An arginine sits in the middle of this site, within reach of two of the binder's loops. It is long and positively charged, with a greasy stretch before the charge, so it can pair with an acid or lie against a hydrophobic side chain. What should a binder place around it?

The target is a MalT-like TPR region domain-containing protein from 50 kb inversion clade, and the binder is a nanobody. Every structure and outcome here is computed: nobody has made or tested any of these nanobodies, so all effects on binding are predictions.

Target sequence: MKSRRVAKAEMVQRKILHVMELSKGWYSLDTVIAAESLALILQAFGDTKDSKELLERCLNVRKDLLPDDHIQVCANLLHLARVAMLDCSQHKKLNVSRAKAELDMAKNHLYNSIMFGLV

Starting nanobody: QVQLVESGGGSVQAGGSLRLSCAASGSTSSIKTVGWFRQAPGKEREGVAALLIEEGLTYYANSVKGRFTVSLDNAKNTVYLQMNSLKPEDTALYYCAADSRDLVFPLEAEKYDYWGQGTQVTVSA

Predicted complex (target, then binder):
């Protein structure tokens, strides 16, 4: 069960995301930043399903608006890798290969960002 | 468990109004998200309007913004969809849906656990 303080944080972030969606639409880096913040709050509660889906939608928008090797894309993939590992741990199932694939993609993006001049 | 029963459907001329009702019974105190969906012949079911009850947040499909209003009467355990300025393209079978979670994507039908049987709305030119 979520604590009362943590439930208030989630409620506030849902309202922030709603305002961003109404004012700027989902196809906006500002909206995606708000959605990512909600995803991290949900992840902290152990709600990995909604967290993962939010982060996937964030990634789709970021990949359309930013270069593939942009640091924001890499950070998004690292968040996805973390939520996949939490999901695998919670279900105690063989989701390890999918989590490894997501981690490998995040590592590749970070490596490319470092190697290709994002100093 | 939760049972949902829609009513208020019917035929109306373009420009008219209808109010749909969705009466909820059973374990209604556990419901956190309610929504209205519609399915026209040959089309996939689509989200129309939704309400996150505790947050008081309302969501609308772009095609109905400014024309439709979702609301809740807690005393009657009834969700309403007020539909104004109706158009022929609003013709569809309208469903009420509910879920026990605060949905992140409340206009997506696959997110909902509880469904009504639907009520027909027909808008003639």

Residues are numbered sequentially along each chain, not by an antibody scheme. The arginine is the target's R14. In the starting model, the binder's CDR2 lies along the target's M11, R14, K15 and H18, while its CDR3 reaches R14, D50, E53, L54 and R57. Each design below changes the incumbent, the best design so far, and replaces it only if it is predicted to bind better.

## L57M + Y59K

Problem: Two CDR2 residues of the binder change together. Can L57 become a more flexible methionine while the aromatic Y59 becomes a charged lysine?

Solution: Predicted binding is sharply reduced, and the starting design remains the incumbent. There, L57 rests against the target's R14, K15 and H18, and Y59 against H18. The model gives no reliable placement for either replacement. A likely factor is that K59 brings positive charge close to K15 and gives up an aromatic ring.

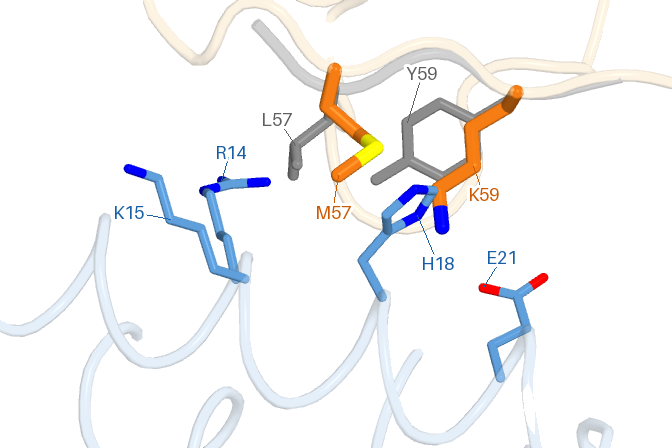
L57M + Y59K laid onto the earlier design's pose, near the target's R14, K15, H18 and E21, with old side chains gray, new ones orange and target residues blue. Here and below, any dashes link polar atoms that lie close in one sampled model; the text counts only contacts that most of the models share.

## E55L + L107T

Problem: In CDR2, the acid E55 becomes a greasy leucine; in CDR3, L107 becomes a small, polar threonine. Does the binder gain or lose?

Solution: Predicted binding is improved, and this design becomes the incumbent. L55 keeps the contacts E55 had with the target's M11 and R14, though neighboring E54 no longer touches M11. Residue 107 has no steady contact before or after. Leucine plausibly suits the hydrophobic M11, but the two substitutions are not separated.

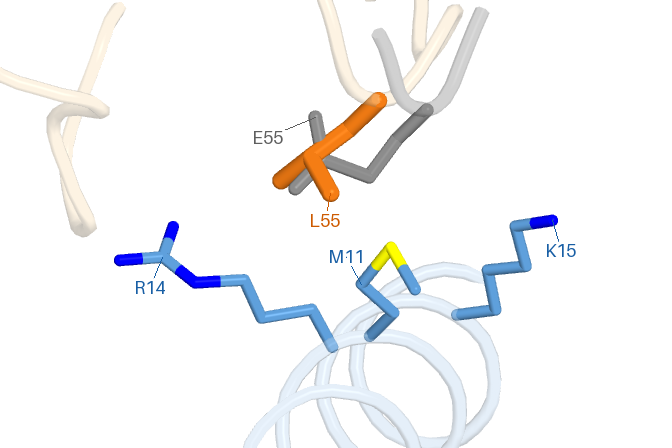
E55L beside the target's M11, R14 and K15.

## L55F + V104N

Problem: L55 in CDR2 grows into phenylalanine, and V104 in CDR3 turns into polar asparagine. Is the pair tolerated?

Solution: No, it is predicted to be strongly damaging, and the incumbent stays. L55 sits against the target's M11 and R14, and V104 against D50 and L54; neither new side chain is placed with confidence. Phenylalanine's bulk may be hard to fit at 55, but this pair alone cannot say which change does the harm.

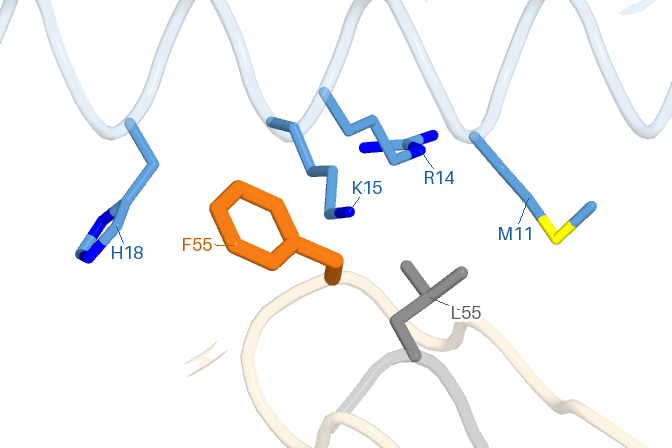
L55F near the target's M11, R14, K15 and H18.

## L57V + Y59K

Problem: Lysine returns at CDR2 position 59, now beside a shorter hydrophobic residue, valine, at 57. Does the new partner help?

Solution: Predicted binding again falls a long way, leaving the incumbent in place. L57 had covered the target's K15 and H18, and Y59 had covered H18, but the model is unsure where V57 and K59 go. As before, a lysine near K15 is a plausible liability, though valine's smaller surface may contribute.

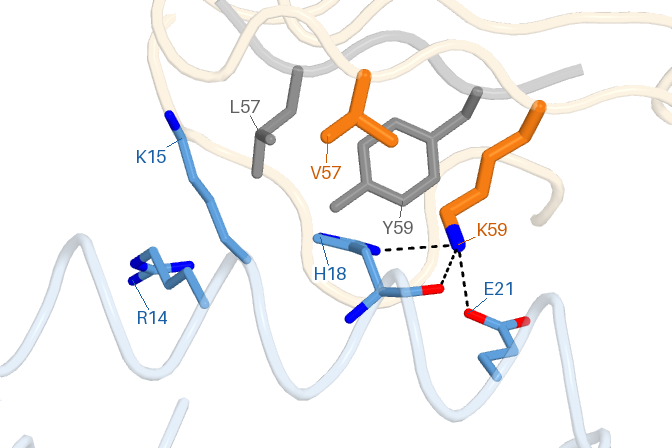
L57V + Y59K near the target's R14, K15, H18 and E21.

## L55P + D102V

Problem: CDR2 receives a rigid proline at L55, while D102 in CDR3 swaps its negative charge for a hydrophobic valine. What happens?

Solution: Predicted binding is reduced, plainly but less severely than in the designs that fall furthest, so the incumbent is kept. P55 still touches the target's M11 but trades R14 for K15. V102 keeps its backbone hydrogen bond to R14 and adds side-chain contact there, and E54 regains M11. These contacts do not explain the loss; proline's stiffness is one possible cause.

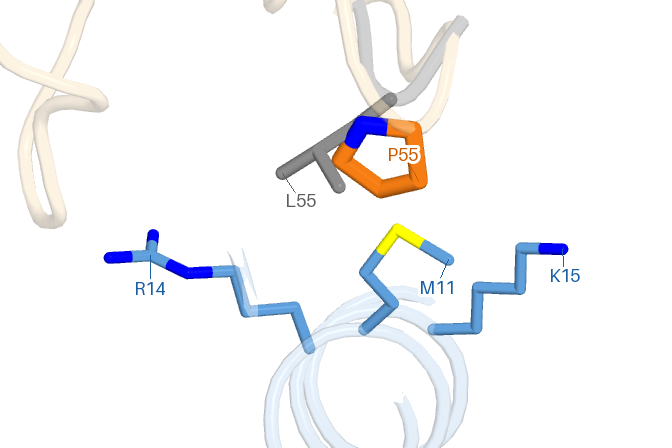
L55P near the target's M11, R14 and K15.

## L55I + L103F

Problem: Isoleucine has the same atoms as leucine in a different branching pattern. Can it replace L55 in CDR2 while L103 in CDR3 becomes a larger phenylalanine?

Solution: The pair is predicted to be very damaging, and the incumbent holds. L55 had lain against the target's M11 and R14, and the backbone of L103 had bonded to R14. Neither replacement has a trustworthy position. A change of side-chain shape at both sites may matter, but the blame cannot be divided.

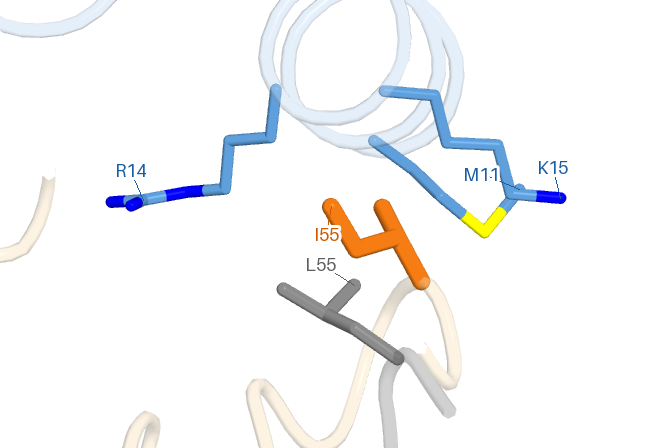
L55I near the target's M11, R14 and K15.

## Y59N + D102W

Problem: The binder loses an aromatic ring at Y59 in CDR2 and gains a large one at D102 in CDR3. Is this a fair exchange?

Solution: Predicted binding is greatly reduced, so the incumbent does not change. W102 spreads over the target's E10, M11 and R14 and keeps its backbone bond to R14. R101 also gains a salt bridge with D50, and F105 reaches W26. Against this, N59 loses H18, L103 loses its backbone bond to R14, and V104 loses D50. Asparagine is too small to replace the ring's surface, which may be part of the cost.

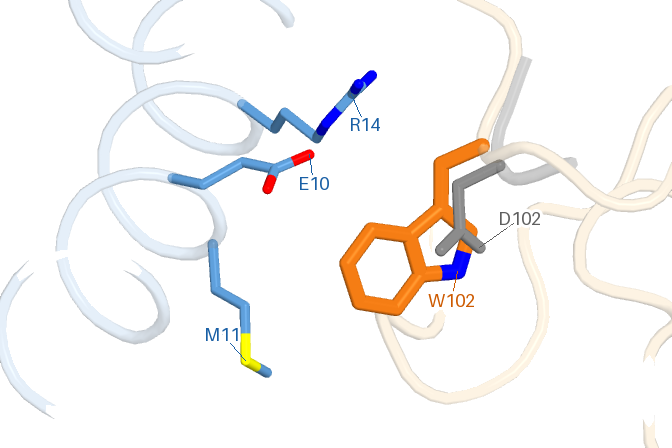
D102W over the target's E10, M11 and R14.

## V104N + T107L

Problem: Asparagine is placed at CDR3 position 104 again, this time with T107 returning to the starting leucine. Does it fare differently?

Solution: Predicted binding is improved, and this design is the new incumbent. V104 had touched the target's D50 and L54. N104 keeps L54 and adds hydrogen bonds to R14, E53 and the backbone of D50. R101 now forms a salt bridge with D50, while L103's backbone bond to R14 is lost. Residue 107 still has no steady contact. A polar side chain plausibly suits these charged neighbors, though the credit remains shared.

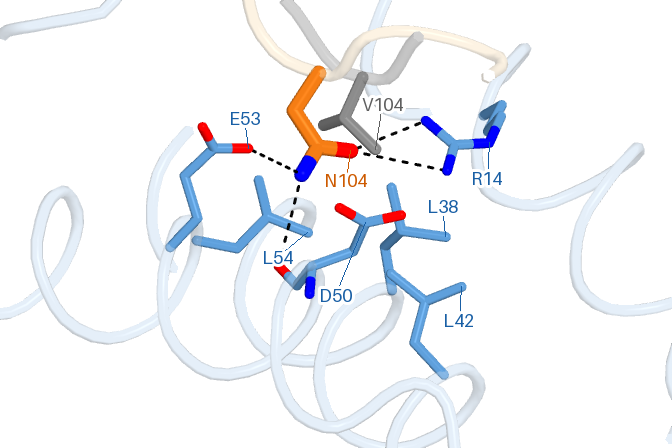
V104N among the target's R14, L38, L42, D50, E53 and L54.

## L55D + N104V

Problem: An acid at CDR2 position 55 could pair with the target's arginine. Is that worth having if N104 in CDR3 goes back to valine?

Solution: Predicted binding drops sharply, and the incumbent survives. D55 does form a salt bridge with the target's R14, but it no longer touches M11. V104 keeps D50 and L54 without N104's hydrogen bonds to R14, E53 and the D50 backbone. Losing those polar contacts is a reasonable explanation, and the new salt bridge evidently does not compensate.

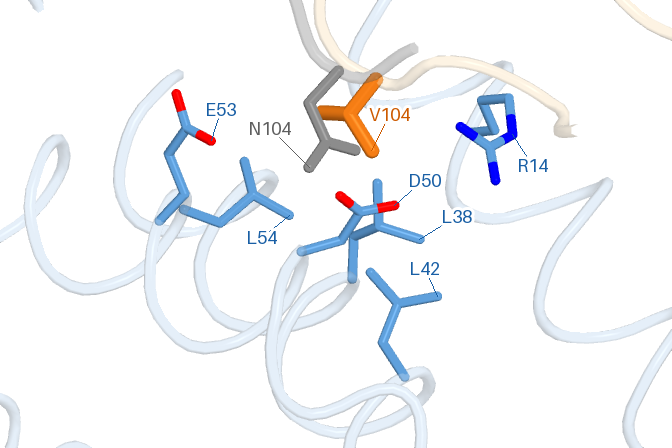
N104V among the target's R14, L38, L42, D50, E53 and L54.

## Y59T + F105I

Problem: Both substitutions remove an aromatic ring, Y59 from CDR2 and F105 from CDR3. Can smaller side chains do the work?

Solution: They are predicted to be severely damaging, and the incumbent is unchanged. Y59 covers the target's H18, while F105 covers W26, E53, L54 and R57. The model places neither T59 nor I105 reliably. The loss of two broad, flat surfaces is the likely reason.

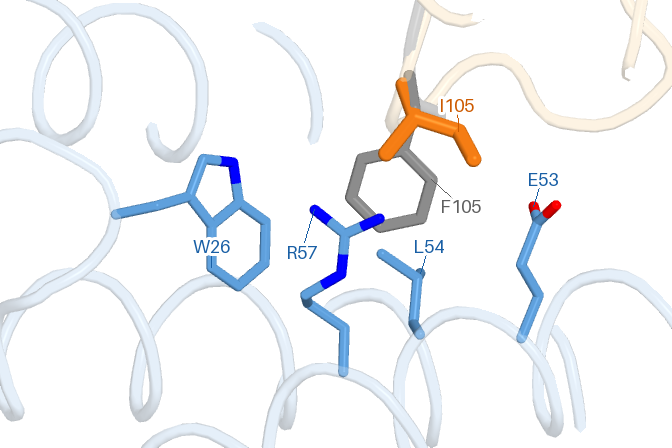
F105I laid onto the earlier design's pose, near the target's W26, E53, L54 and R57.

## D102F + F105L

Problem: Within CDR3, a phenylalanine appears at D102 as another disappears at F105. Does moving the aromatic character work?

Solution: Predicted binding is again far lower, so the incumbent remains. F102 touches the target's V6 and R14, keeps the backbone bond to R14, and removes an acid that sat close to E10. L105 still meets W26, E53 and R57 but loses L54. Leucine's smaller, non-aromatic side chain may be a poor substitute at 105.

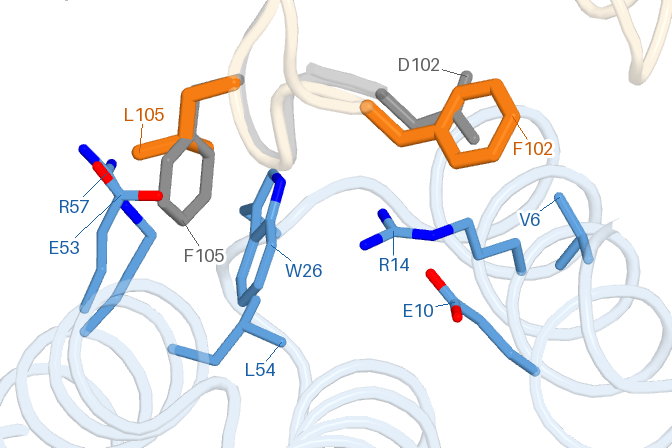
D102F + F105L with the target's V6, E10, R14, W26, E53, L54 and R57.

## R101D + L103A

Problem: R101 in CDR3 reverses its charge, and nearby L103 shrinks to alanine. How much does that matter?

Solution: A great deal: predicted binding is heavily reduced, and the incumbent is retained. R101 had formed a salt bridge with the target's D50; D101 puts a second negative charge there instead. Residue 103 has only a marginal contact with R14 before and after. Repulsion between the two acids is the most natural explanation.

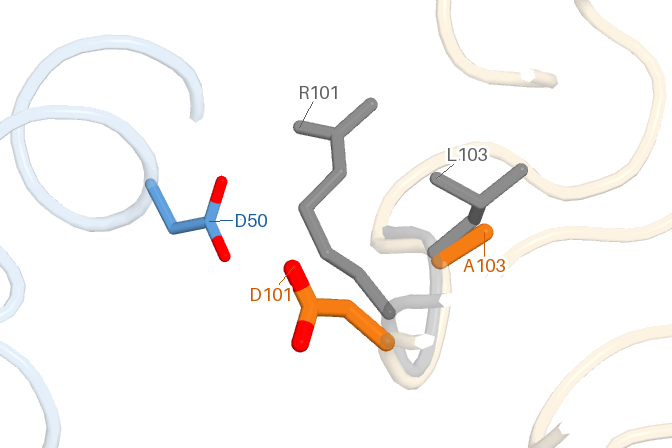
R101D + L103A near the target's D50.

## L57H + D102E

Problem: L57 in CDR2 becomes histidine, and D102 in CDR3 becomes glutamate, which keeps the charge on a longer chain. Are these gentle changes tolerated?

Solution: They are not; predicted binding is much reduced, and the incumbent stands. H57 holds the target's K15 and H18 and adds R14. E102 keeps its backbone bond to R14 but loses side-chain contact with it. So small a loss does not account for so large a fall.

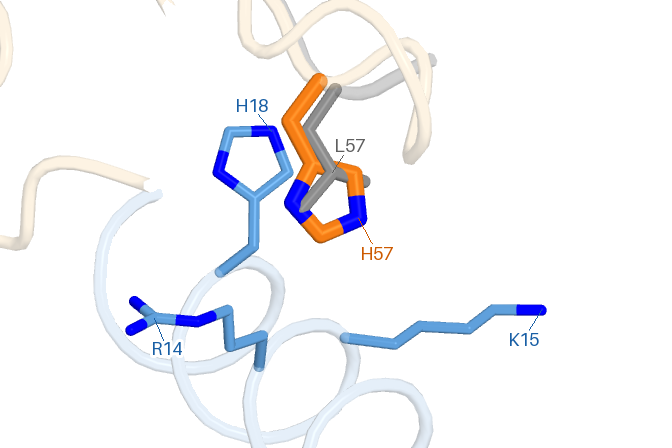
L57H near the target's R14, K15 and H18.

## Y59F + L103F

Problem: At Y59 in CDR2, phenylalanine keeps the ring and drops only the hydroxyl. Is it accepted when L103 in CDR3 also becomes phenylalanine?

Solution: The combination is predicted to be highly damaging, and the incumbent carries on. Y59 had covered the target's H18, and L103 had only grazed R14. Neither phenylalanine is confidently placed. The extra bulk at 103 may be at fault, or the missing hydroxyl at 59; the contacts do not decide.

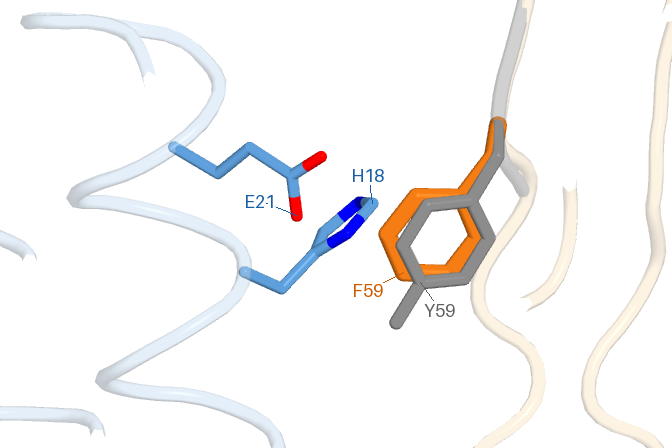
Y59F laid onto the earlier design's pose, near the target's H18 and E21.

## N104V + E108T

Problem: Two CDR3 side chains lose polar or charged groups, as N104 becomes valine and E108 becomes threonine. Can the loop spare them?

Solution: Predicted binding falls steeply, and the incumbent is kept. V104 retains the target's D50 and L54 but loses the hydrogen bonds to R14, E53 and the D50 backbone. T108 gives up a salt bridge with R57, and R101 loses its own with D50. Fewer polar and charged contacts fit the result, without showing which loss weighs most.

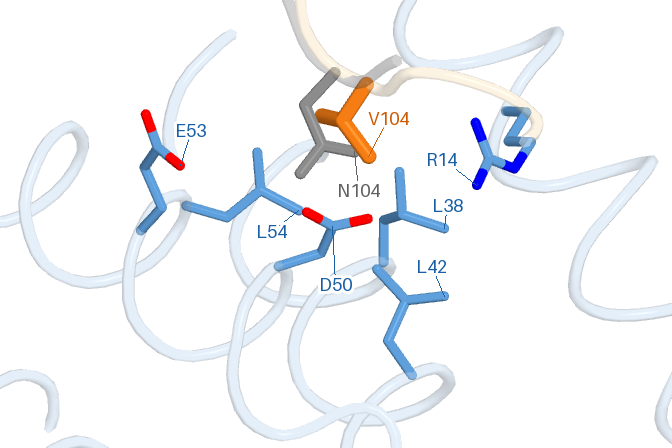
N104V among the target's R14, L38, L42, D50, E53 and L54.

## L103F + E108H

Problem: In CDR3, L103 enlarges to phenylalanine and the acid E108 becomes histidine. Does the loop adapt?

Solution: It does not appear to: predicted binding is far weaker, and the incumbent is untouched. E108 had paired with the target's R57, and L103 had made slight contact with R14. The model is confident of neither new side chain. Histidine lacks the negative charge that suits R57, a probable part of the problem.

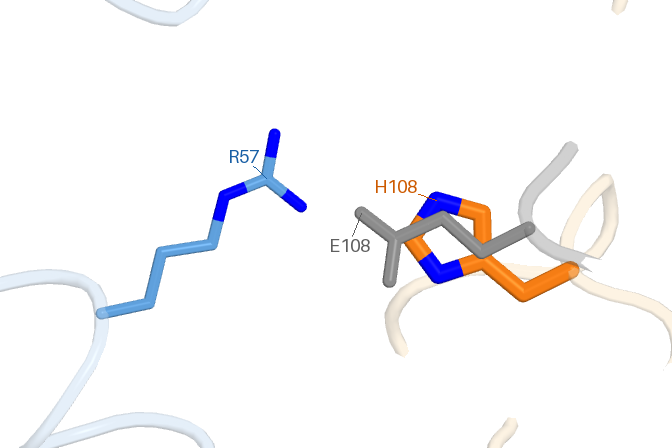
E108H near the target's R57.

## E54R + L57N

Problem: CDR2 reverses a charge at E54 and exchanges hydrophobic L57 for polar asparagine. Is the loop better or worse for it?

Solution: Predicted binding is improved, and the design becomes the incumbent. E54 had no steady contact; R54 forms a salt bridge with the target's E10, despite lying near the like-charged K2. N57 leaves K15 and H18, touching M11 and hydrogen bonding to its backbone. L55 moves from R14 to E10 while L52 takes up R14, and R101 loses its salt bridge with D50. The opposite charges of R54 and E10 offer a likely reason, but the effects are not isolated.

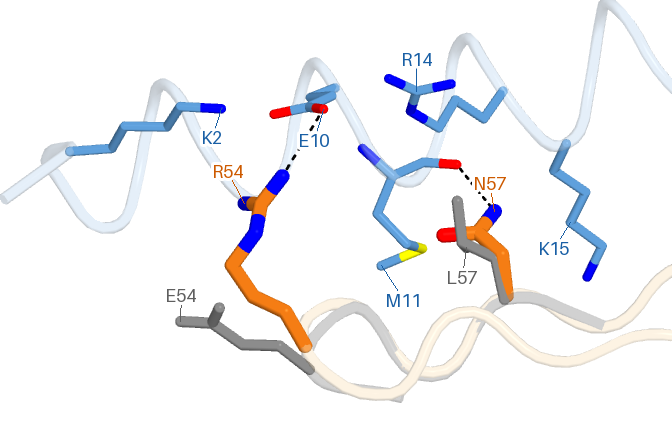
E54R + L57N, with the old binder laid onto the new pose, near the target's K2, E10, M11, R14 and K15.

## What this target wants from a binder

The last incumbent is the best design overall. It carries E54R, E55L, L57N and V104N, and its predicted binding is far better than the starting design's.

Final nanobody: QVQLVESGGGSVQAGGSLRLSCAASGSTSSIKTVGWFRQAPGKEREGVAALLIRLGNTYYANSVKGRFTVSLDNAKNTVYLQMNSLKPEDTALYYCAADSRDLNFPLEAEKYDYWGQGTQVTVSA

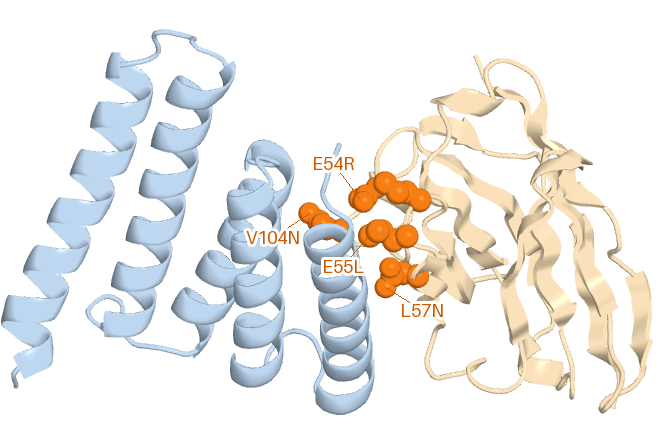
The whole final complex, with the target pale blue, the binder pale orange and the side chains that differ from the start shown as orange spheres.

The predictions favor a CDR2 that combines one greasy contact with well-placed polar ones. Position 55 does best with leucine, against the target's E10 and M11; phenylalanine, isoleucine, proline and aspartate all fare worse, each alongside another change. Arginine at 54 suits E10, and asparagine at 57 suits the M11 backbone, though these two were only tried together. Y59 should stay aromatic, and preferably tyrosine, over H18: lysine, asparagine, threonine and phenylalanine all appear in losing pairs.

In CDR3, position 104 favors asparagine, which can bond to R14, E53 and the D50 backbone. It fails once, beside L55F, and both returns to valine also lose. F105 should remain a phenylalanine against W26, E53, L54 and R57, since isoleucine and leucine both accompany large losses. E108 should keep its negative charge for R57, and K111 its positive charge for E53, although K111 was never varied.

It also seems wise to avoid an acid at 101, near D50, and phenylalanine at 103. D102 is best left alone, as valine, tryptophan, phenylalanine and glutamate all sit in weaker designs, for reasons the contacts leave unclear. Every substitution was tried in a pair, so these preferences are guides to the next design, not settled rules.